Biochemist: The target is a putative 3-methyladenine DNA glycosylase: MTLPAAFYERDTVTVAKDLLGCLLVHREEVTTAGRIVEVEAYLRGDPAAHSYRGTTKRNRVMFGPAGHAYVYRIYGLHTCVNVVTGTEGAGEAVLVRALEPVVGLDLMQARRGTDDPLSLASGPGKLTQALGITMDLNGTSLRDGPLQVRSPANPPELQPENIVQTTRVGITKAADLPLRFYLKGSRYVSRR

The starting minibinder is: MMTYHEFIDALIDILMESENFEKTARLLRKIEKKFAKVFKKGSDDNSEFFERLYEEFLESLKKQ

Predicted structure:
Amino acid sequence: MTLPAAFYERDTVTVAKDLLGCLLVHREEVTTAGRIVEVEAYLRGDPAAHSYRGTTKRNRVMFGPAGHAYVYRIYGLHTCVNVVTGTEGAGEAVLVRALEPVVGLDLMQARRGTDDPLSLASGPGKLTQALGITMDLNGTSLRDGPLQVRSPANPPELQPENIVQTTRVGITKAADLPLRFYLKGSRYVSRR
Amino acid sequence: MMTYHEFIDALIDILMESENFEKTARLLRKIEKKFAKVFKKGSDDNSEFFERLYEEFLESLKKQ
């Protein structure tokens, strides 16, 4: 089932943890999908967040309604995909950092140039390449757009003892904040 | 008549409602490999093929 708007409007850390185990689905001519195994939260007042210095052309989506994709380009041809969360105007989001590949593996392998399932989507740029997530998805609804999040009916894997909480990857500001969450024991995470 | 997207959506629905995600995901991947070998991109001519694969998936779930 797709998640209601109210799911995304909650506290960003709560949403980050509850996104673990959900399926990220990109509906193109051929569907690709993966289970979310690693995320990071970016909060209001956080120097590492794109929103820290207010609204720019790049980050405008972060200040829009929750439950929408915020997609931005990083070095070369890679993108990162985030889920906008919290109150509209807060500038908060959850970065999707790694997926367990589930649907469309042949297409993911072709896009990534590897047959190793552990390497297909085990990083923020890897997963967007695998799922074909490009800038045209920026600002689209995760409820009824081409990129969606689907929740499991029975999420026992989401018990607190099954979630690792630790520091974020690849940032220099606020590097000590424990705002990275991943499924304990998953082989598909980008970093332990 | 089952289209490609109806087929994939049905498999995803079963996966997300399953009690054993890993086992169901393995079966889904096996069924998808059969699809990938014969799928004609963007064609509704494959409707009976999708229906047969869907039934095969359901039968495989029963045997698990």

Structural biologist: All structures and binding outcomes here are computed, not measured.

Biochemist: Imagine the binder with H5→T/M16→Y/E22→D/F39→M. How does its affinity compare?

Structural biologist: H5 contacts target R27 and E28, M16 rests against target L23, S151 and P152, and E22 pairs with target R35; F39 has no stable partner. Predicted affinity is far lower, with no reliable pose. Tyrosine may fit poorly where flexible methionine sat, but no substitution is isolated.

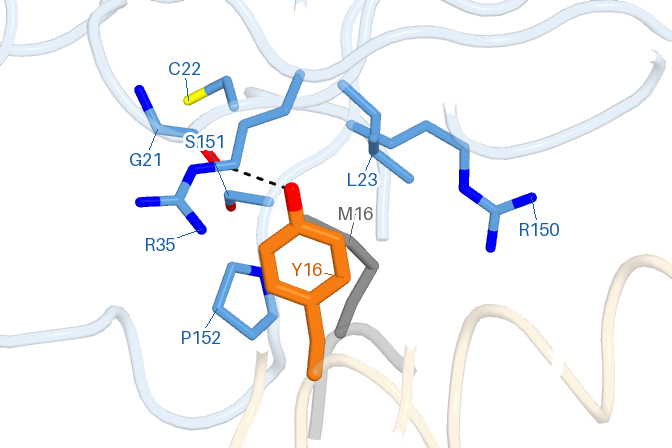
M16→Y near target L23, S151 and P152, with the old side chain gray, the new orange and target residues blue. In every panel, a dashed line is a polar contact in that particular model; the text follows the consensus of the predictions, so the two can differ.

Biochemist: Does M16→K/F21→V/E22→I increase binding, decrease it or leave it unchanged?

Structural biologist: Besides M16 and E22, this replaces F21, which lies against target R35 and V102. Predicted binding decreases sharply, and placement becomes uncertain. Sacrificing hydrophobic packing and a salt bridge together probably costs too much.

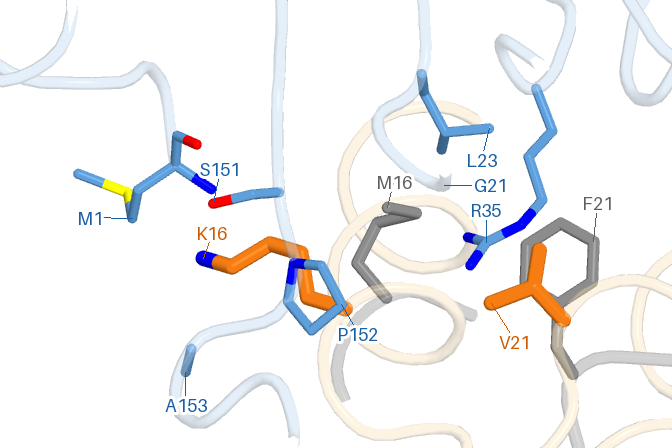
M16→K/F21→V near target L23, R35 and P152.

Biochemist: True or false: L28→E weakens binding.

Structural biologist: L28 leans on target V103. True, the prediction is far worse, with no dependable pose. A carboxylate beside valine would likely shed water without gaining a partner.

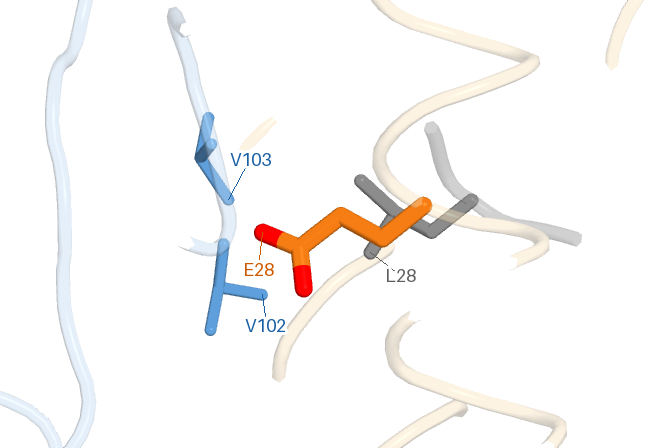
L28→E overlaid on the earlier pose, beside target V102 and V103.

Biochemist: How does affinity compare with D44→S?

Structural biologist: D44 is a loop residue without lasting target contact. Predicted affinity is comparable, and serine finds no partner either. The start remains the working design.

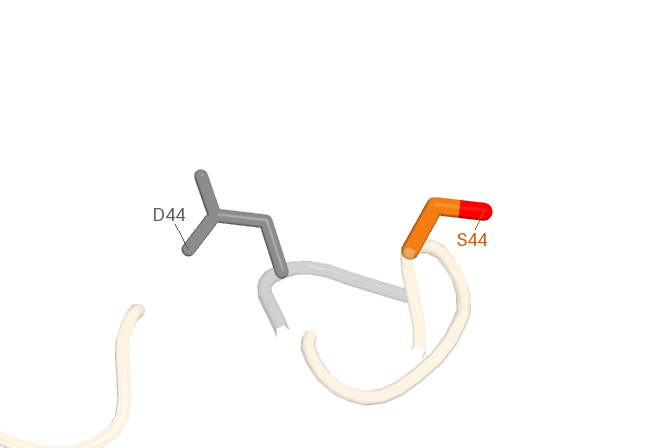
D44→S, with the old binder overlaid on the new pose.

Biochemist: How would you classify E17→M/R29→I/E32→W/K41→H?

Structural biologist: R29 and E32, on the second helix, hydrogen-bond to the target backbone at P101 and G104 respectively; E17 and K41 are peripheral. Predicted binding is greatly decreased. I29 meets target V102, but W32 has no stable contact. Both hydrogen bonds disappear, plausibly outweighing contacts gained elsewhere.

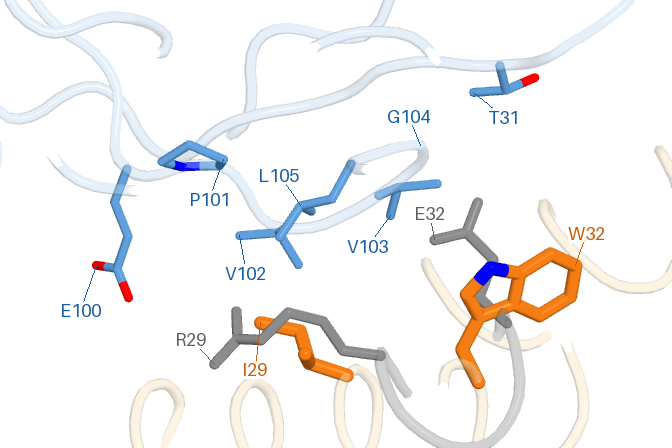
R29→I/E32→W near target P101, V102 and G104.

Biochemist: True or false: L15→E/E22→D/R29→E/K41→M binds less well.

Structural biologist: L15 grazes target V102, while E22 and R29 hold target R35 and P101. True, much less well in the prediction, with no convincing pose. Charge at hydrophobic position 15 could be responsible, as could another acid near target E100.

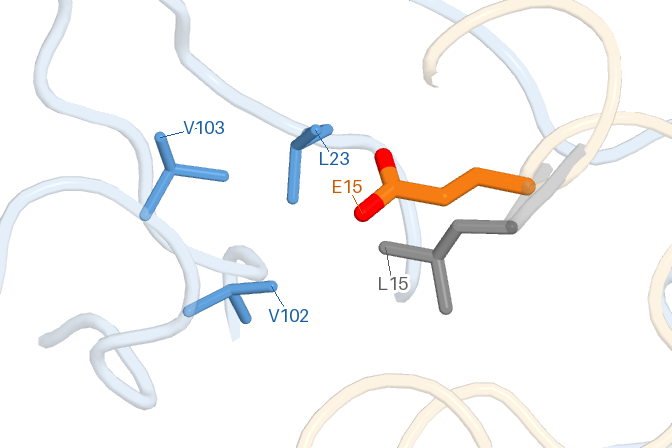
L15→E overlaid on the earlier pose, beside target L23, V102 and V103.

Biochemist: Imagine E19→V/F21→M/A25→T. Higher affinity, lower or comparable?

Structural biologist: F21 covers target R35 and V102; E19 and A25 only brush target N154 and V102. Expected affinity is far lower. T25 hydrogen-bonds to target R35, but M21 scarcely reaches that arginine and E22 loses its salt bridge. The new bond apparently cannot replace the ring and ion pair.

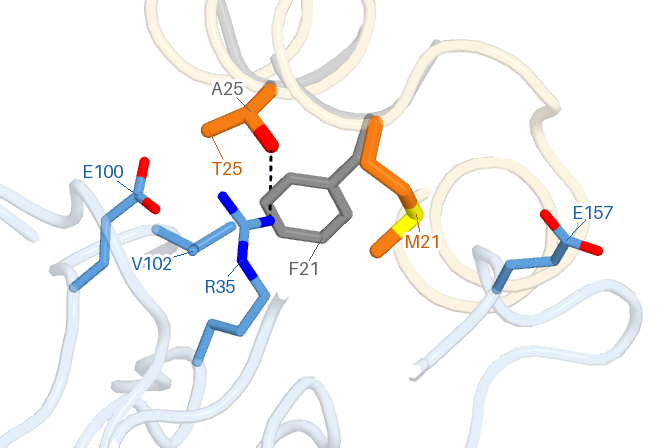
F21→M/A25→T near target R35, E100 and V102.

Biochemist: What is the effect of I8→V/L15→K/G42→A?

Structural biologist: I8, on the first helix, touches target T31 and V103; L15 borders target V102, and G42 sits in a loop. Predicted binding drops steeply, leaving no trustworthy pose. Charge at position 15 is again a suspect.

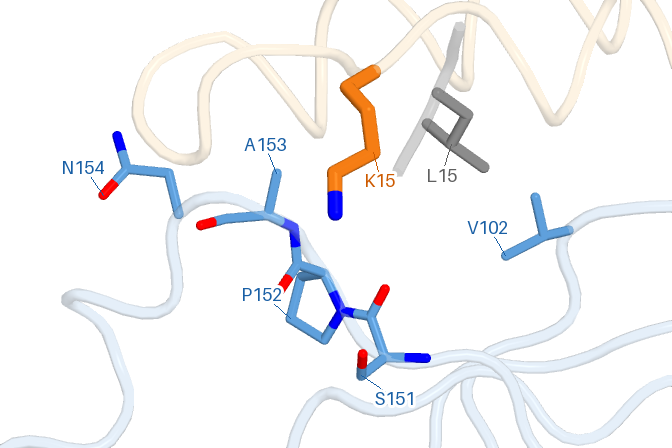
L15→K overlaid on the earlier pose, near target V102 and P152.

Biochemist: True or false: I8→Q/L15→I/F21→Y loses affinity.

Structural biologist: All three original residues face the target's V102–V103 patch. True, the predicted loss is large, and the pose is unresolved. An added amide and hydroxyl may suit this nonpolar surface poorly.

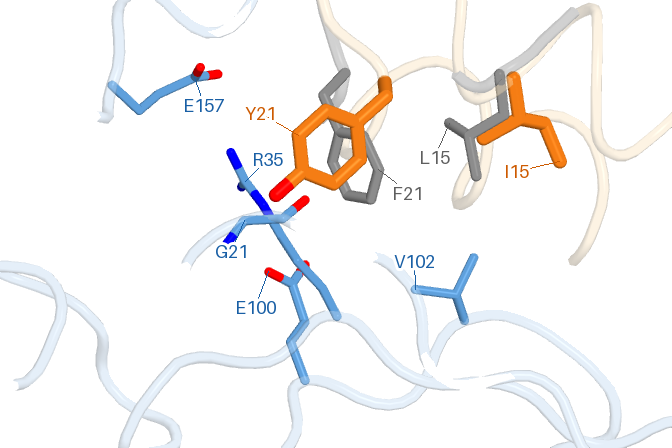
L15→I/F21→Y overlaid on the earlier pose, near target R35 and V102.

Biochemist: Suppose the only difference is L28→V. How does that compare?

Structural biologist: This is the leucine against target V103. Predicted affinity is higher, making this the working design. V28 contacts target V102 instead, and R29 also gains that contact. L15 reaches target L23, while I12 trades target V103 for V25. A shorter hydrophobic side chain may let both helices settle better.

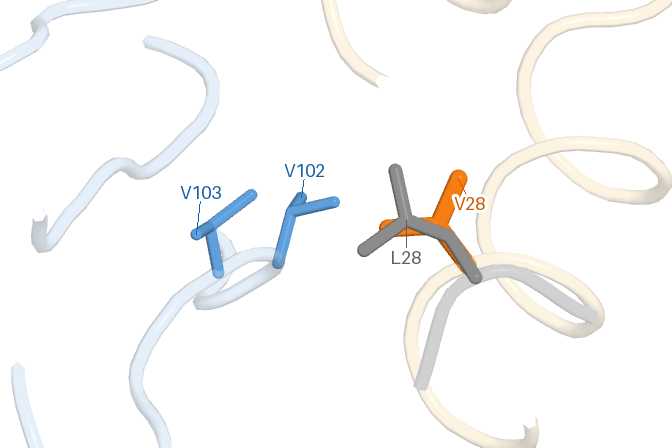
L28→V beside target V102 and V103.

Biochemist: Classify F39→Y: increased, decreased or unchanged?

Structural biologist: F39, on the second helix, has no regular target partner. Predicted binding is essentially unchanged. Tyrosine only skims target E29, and the substitution is not kept.

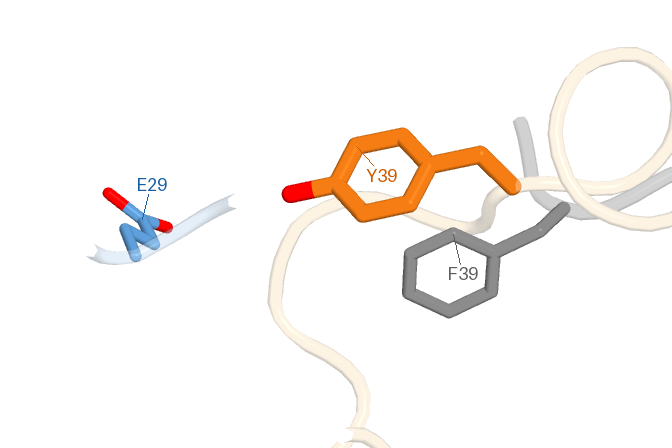
F39→Y beside target E29.

Biochemist: True or false: D9→E/E32→D/F39→Y/S60→L falls short of the working design.

Structural biologist: D9 pairs with target R27, and E32 contacts target V103 and G104; F39 and S60 are unengaged. False, it is predicted to bind better, and all four carry forward. The longer E9 bridges target R27 and R150, while D32 preserves its predecessor's contacts. Y39 now hydrogen-bonds to target E29 and meets target V30. L60 stays unengaged, and H5 loses its hydrogen bond. The added polar contacts may help, though F39→Y alone did not.

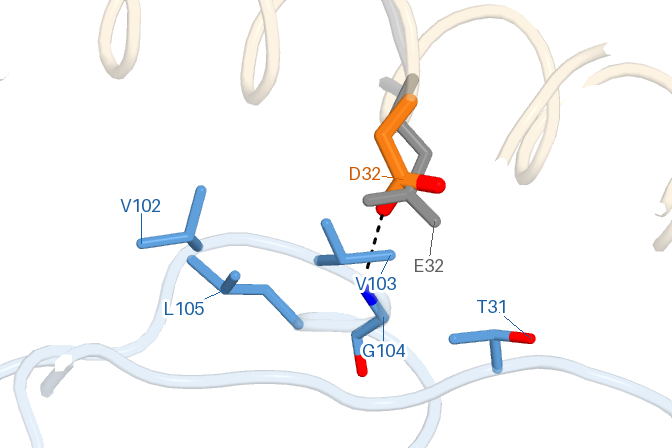
E32→D near target V103 and G104.

Biochemist: Imagine adding E22→D/L27→I/S43→G. Where does affinity go?

Structural biologist: None of these, even E22, steadily contacts the target in the working design. Modelled affinity is higher, and all three are kept. D22 restores the salt bridge to target R35, despite the like charge of target E100 nearby. That is a plausible cause, but I27 and G43 could act indirectly.

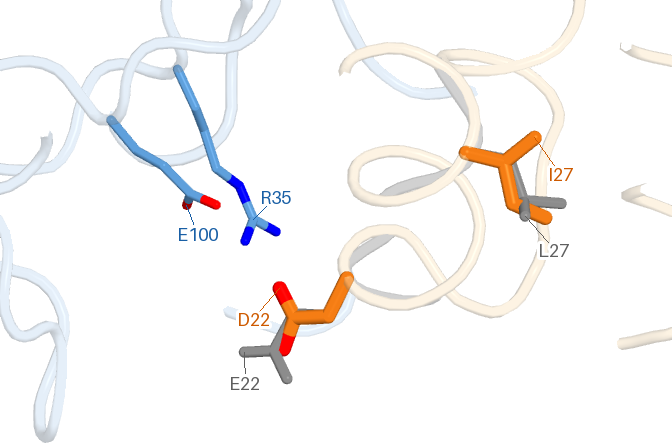
E22→D/L27→I with target R35 and E100.

Biochemist: How would you classify H5→R/I8→V/F35→A?

Structural biologist: H5 now just grazes the target loop around E28, I8 contacts target T31 and V103, and F35 rests on target V30. Predicted binding is about unchanged, so the working design stands. R5 hydrogen-bonds to the backbone of target E28, perhaps offsetting lost packing at binder positions 8 and 35 and lost polar contacts from Y39 and K40.

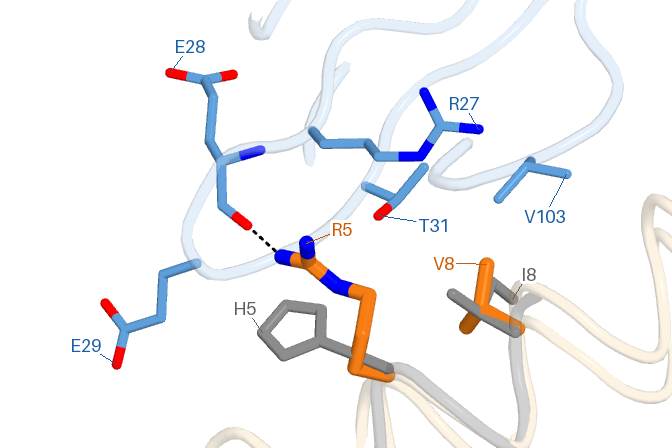
H5→R/I8→V near target E28, T31 and V103.

Biochemist: True or false: L15→D/M16→R/D32→E/F35→N weakens binding.

Structural biologist: L15 and M16 adjoin target L23, D32 bonds to target G104, and F35 touches target V30. True, predicted binding is far weaker, without a credible pose. Making three hydrophobic residues charged or polar probably undermines the interface or the fold.

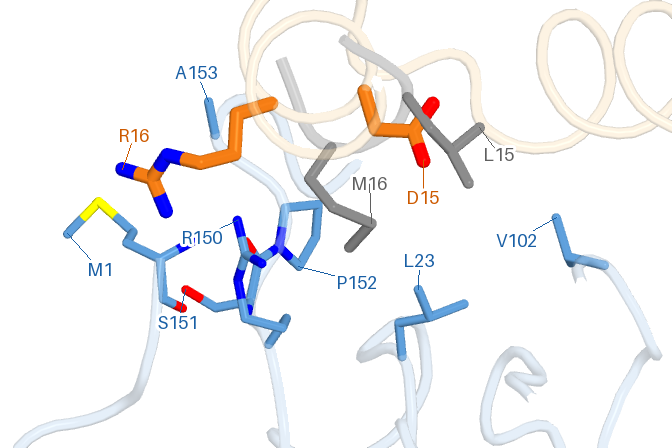
L15→D/M16→R overlaid on the earlier pose, near target L23, V102 and R150.

Biochemist: How does a version with I8→V/E19→G/D45→N compare?

Structural biologist: I8 touches target T31 and V103; in the loops, E19 brushes target N154 and D45 is free. Predicted affinity is comparable, and nothing is kept. V8 retains only target T31, and E17 loses a hydrogen bond to target N154. Valine thus seems tolerable, which points toward L15→K in round eight.

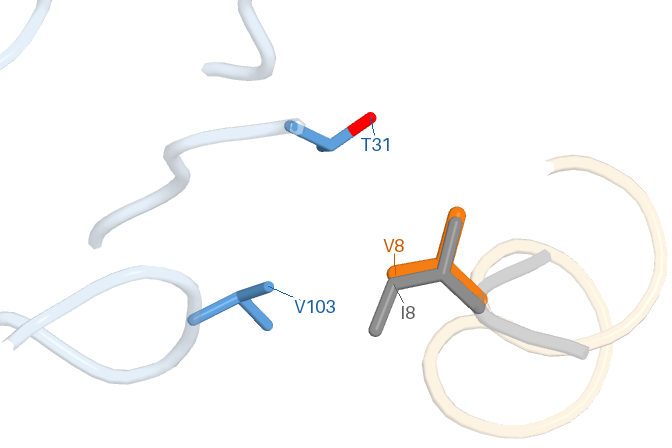
I8→V beside target T31 and V103.

Biochemist: Which design is best overall?

Structural biologist: The one from round thirteen, carrying D9→E/E22→D/L27→I/L28→V/E32→D/F39→Y/S43→G/S60→L, is predicted to bind far better than the start: MMTYHEFIEALIDILMESENFDKTARIVRKIDKKFAKVYKKGGDDNSEFFERLYEEFLELLKKQ

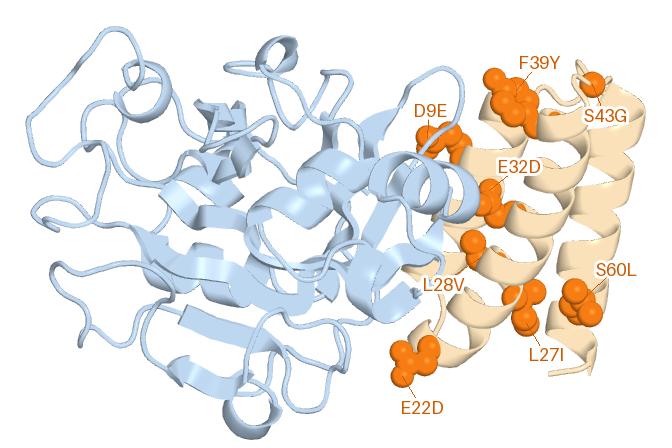
The final complex, with the target pale blue, the binder pale orange and substituted side chains as orange spheres.

Biochemist: What does this target want from a binder?

Structural biologist: The predictions favor a hydrophobic center against target L23, V102 and V103, built from binder I8, I12, M16, F21 and V28. Position 28 gives the cleanest evidence: valine beats leucine, and glutamate does far worse.

Around that center, they favor acids at binder positions 9, 13 and 22 facing target R27, R150 and R35, with binder R29 and D32 hydrogen-bonding to the target backbone. Aromatics at binder positions 4, 35 and 39 cover target V30, though this edge seems more forgiving.

They argue against charge at binder positions 15, 16 and 28, replacing F21, or losing the hydrogen bonds from 29 and 32. Except for position 28, those warnings rest on combined substitutions.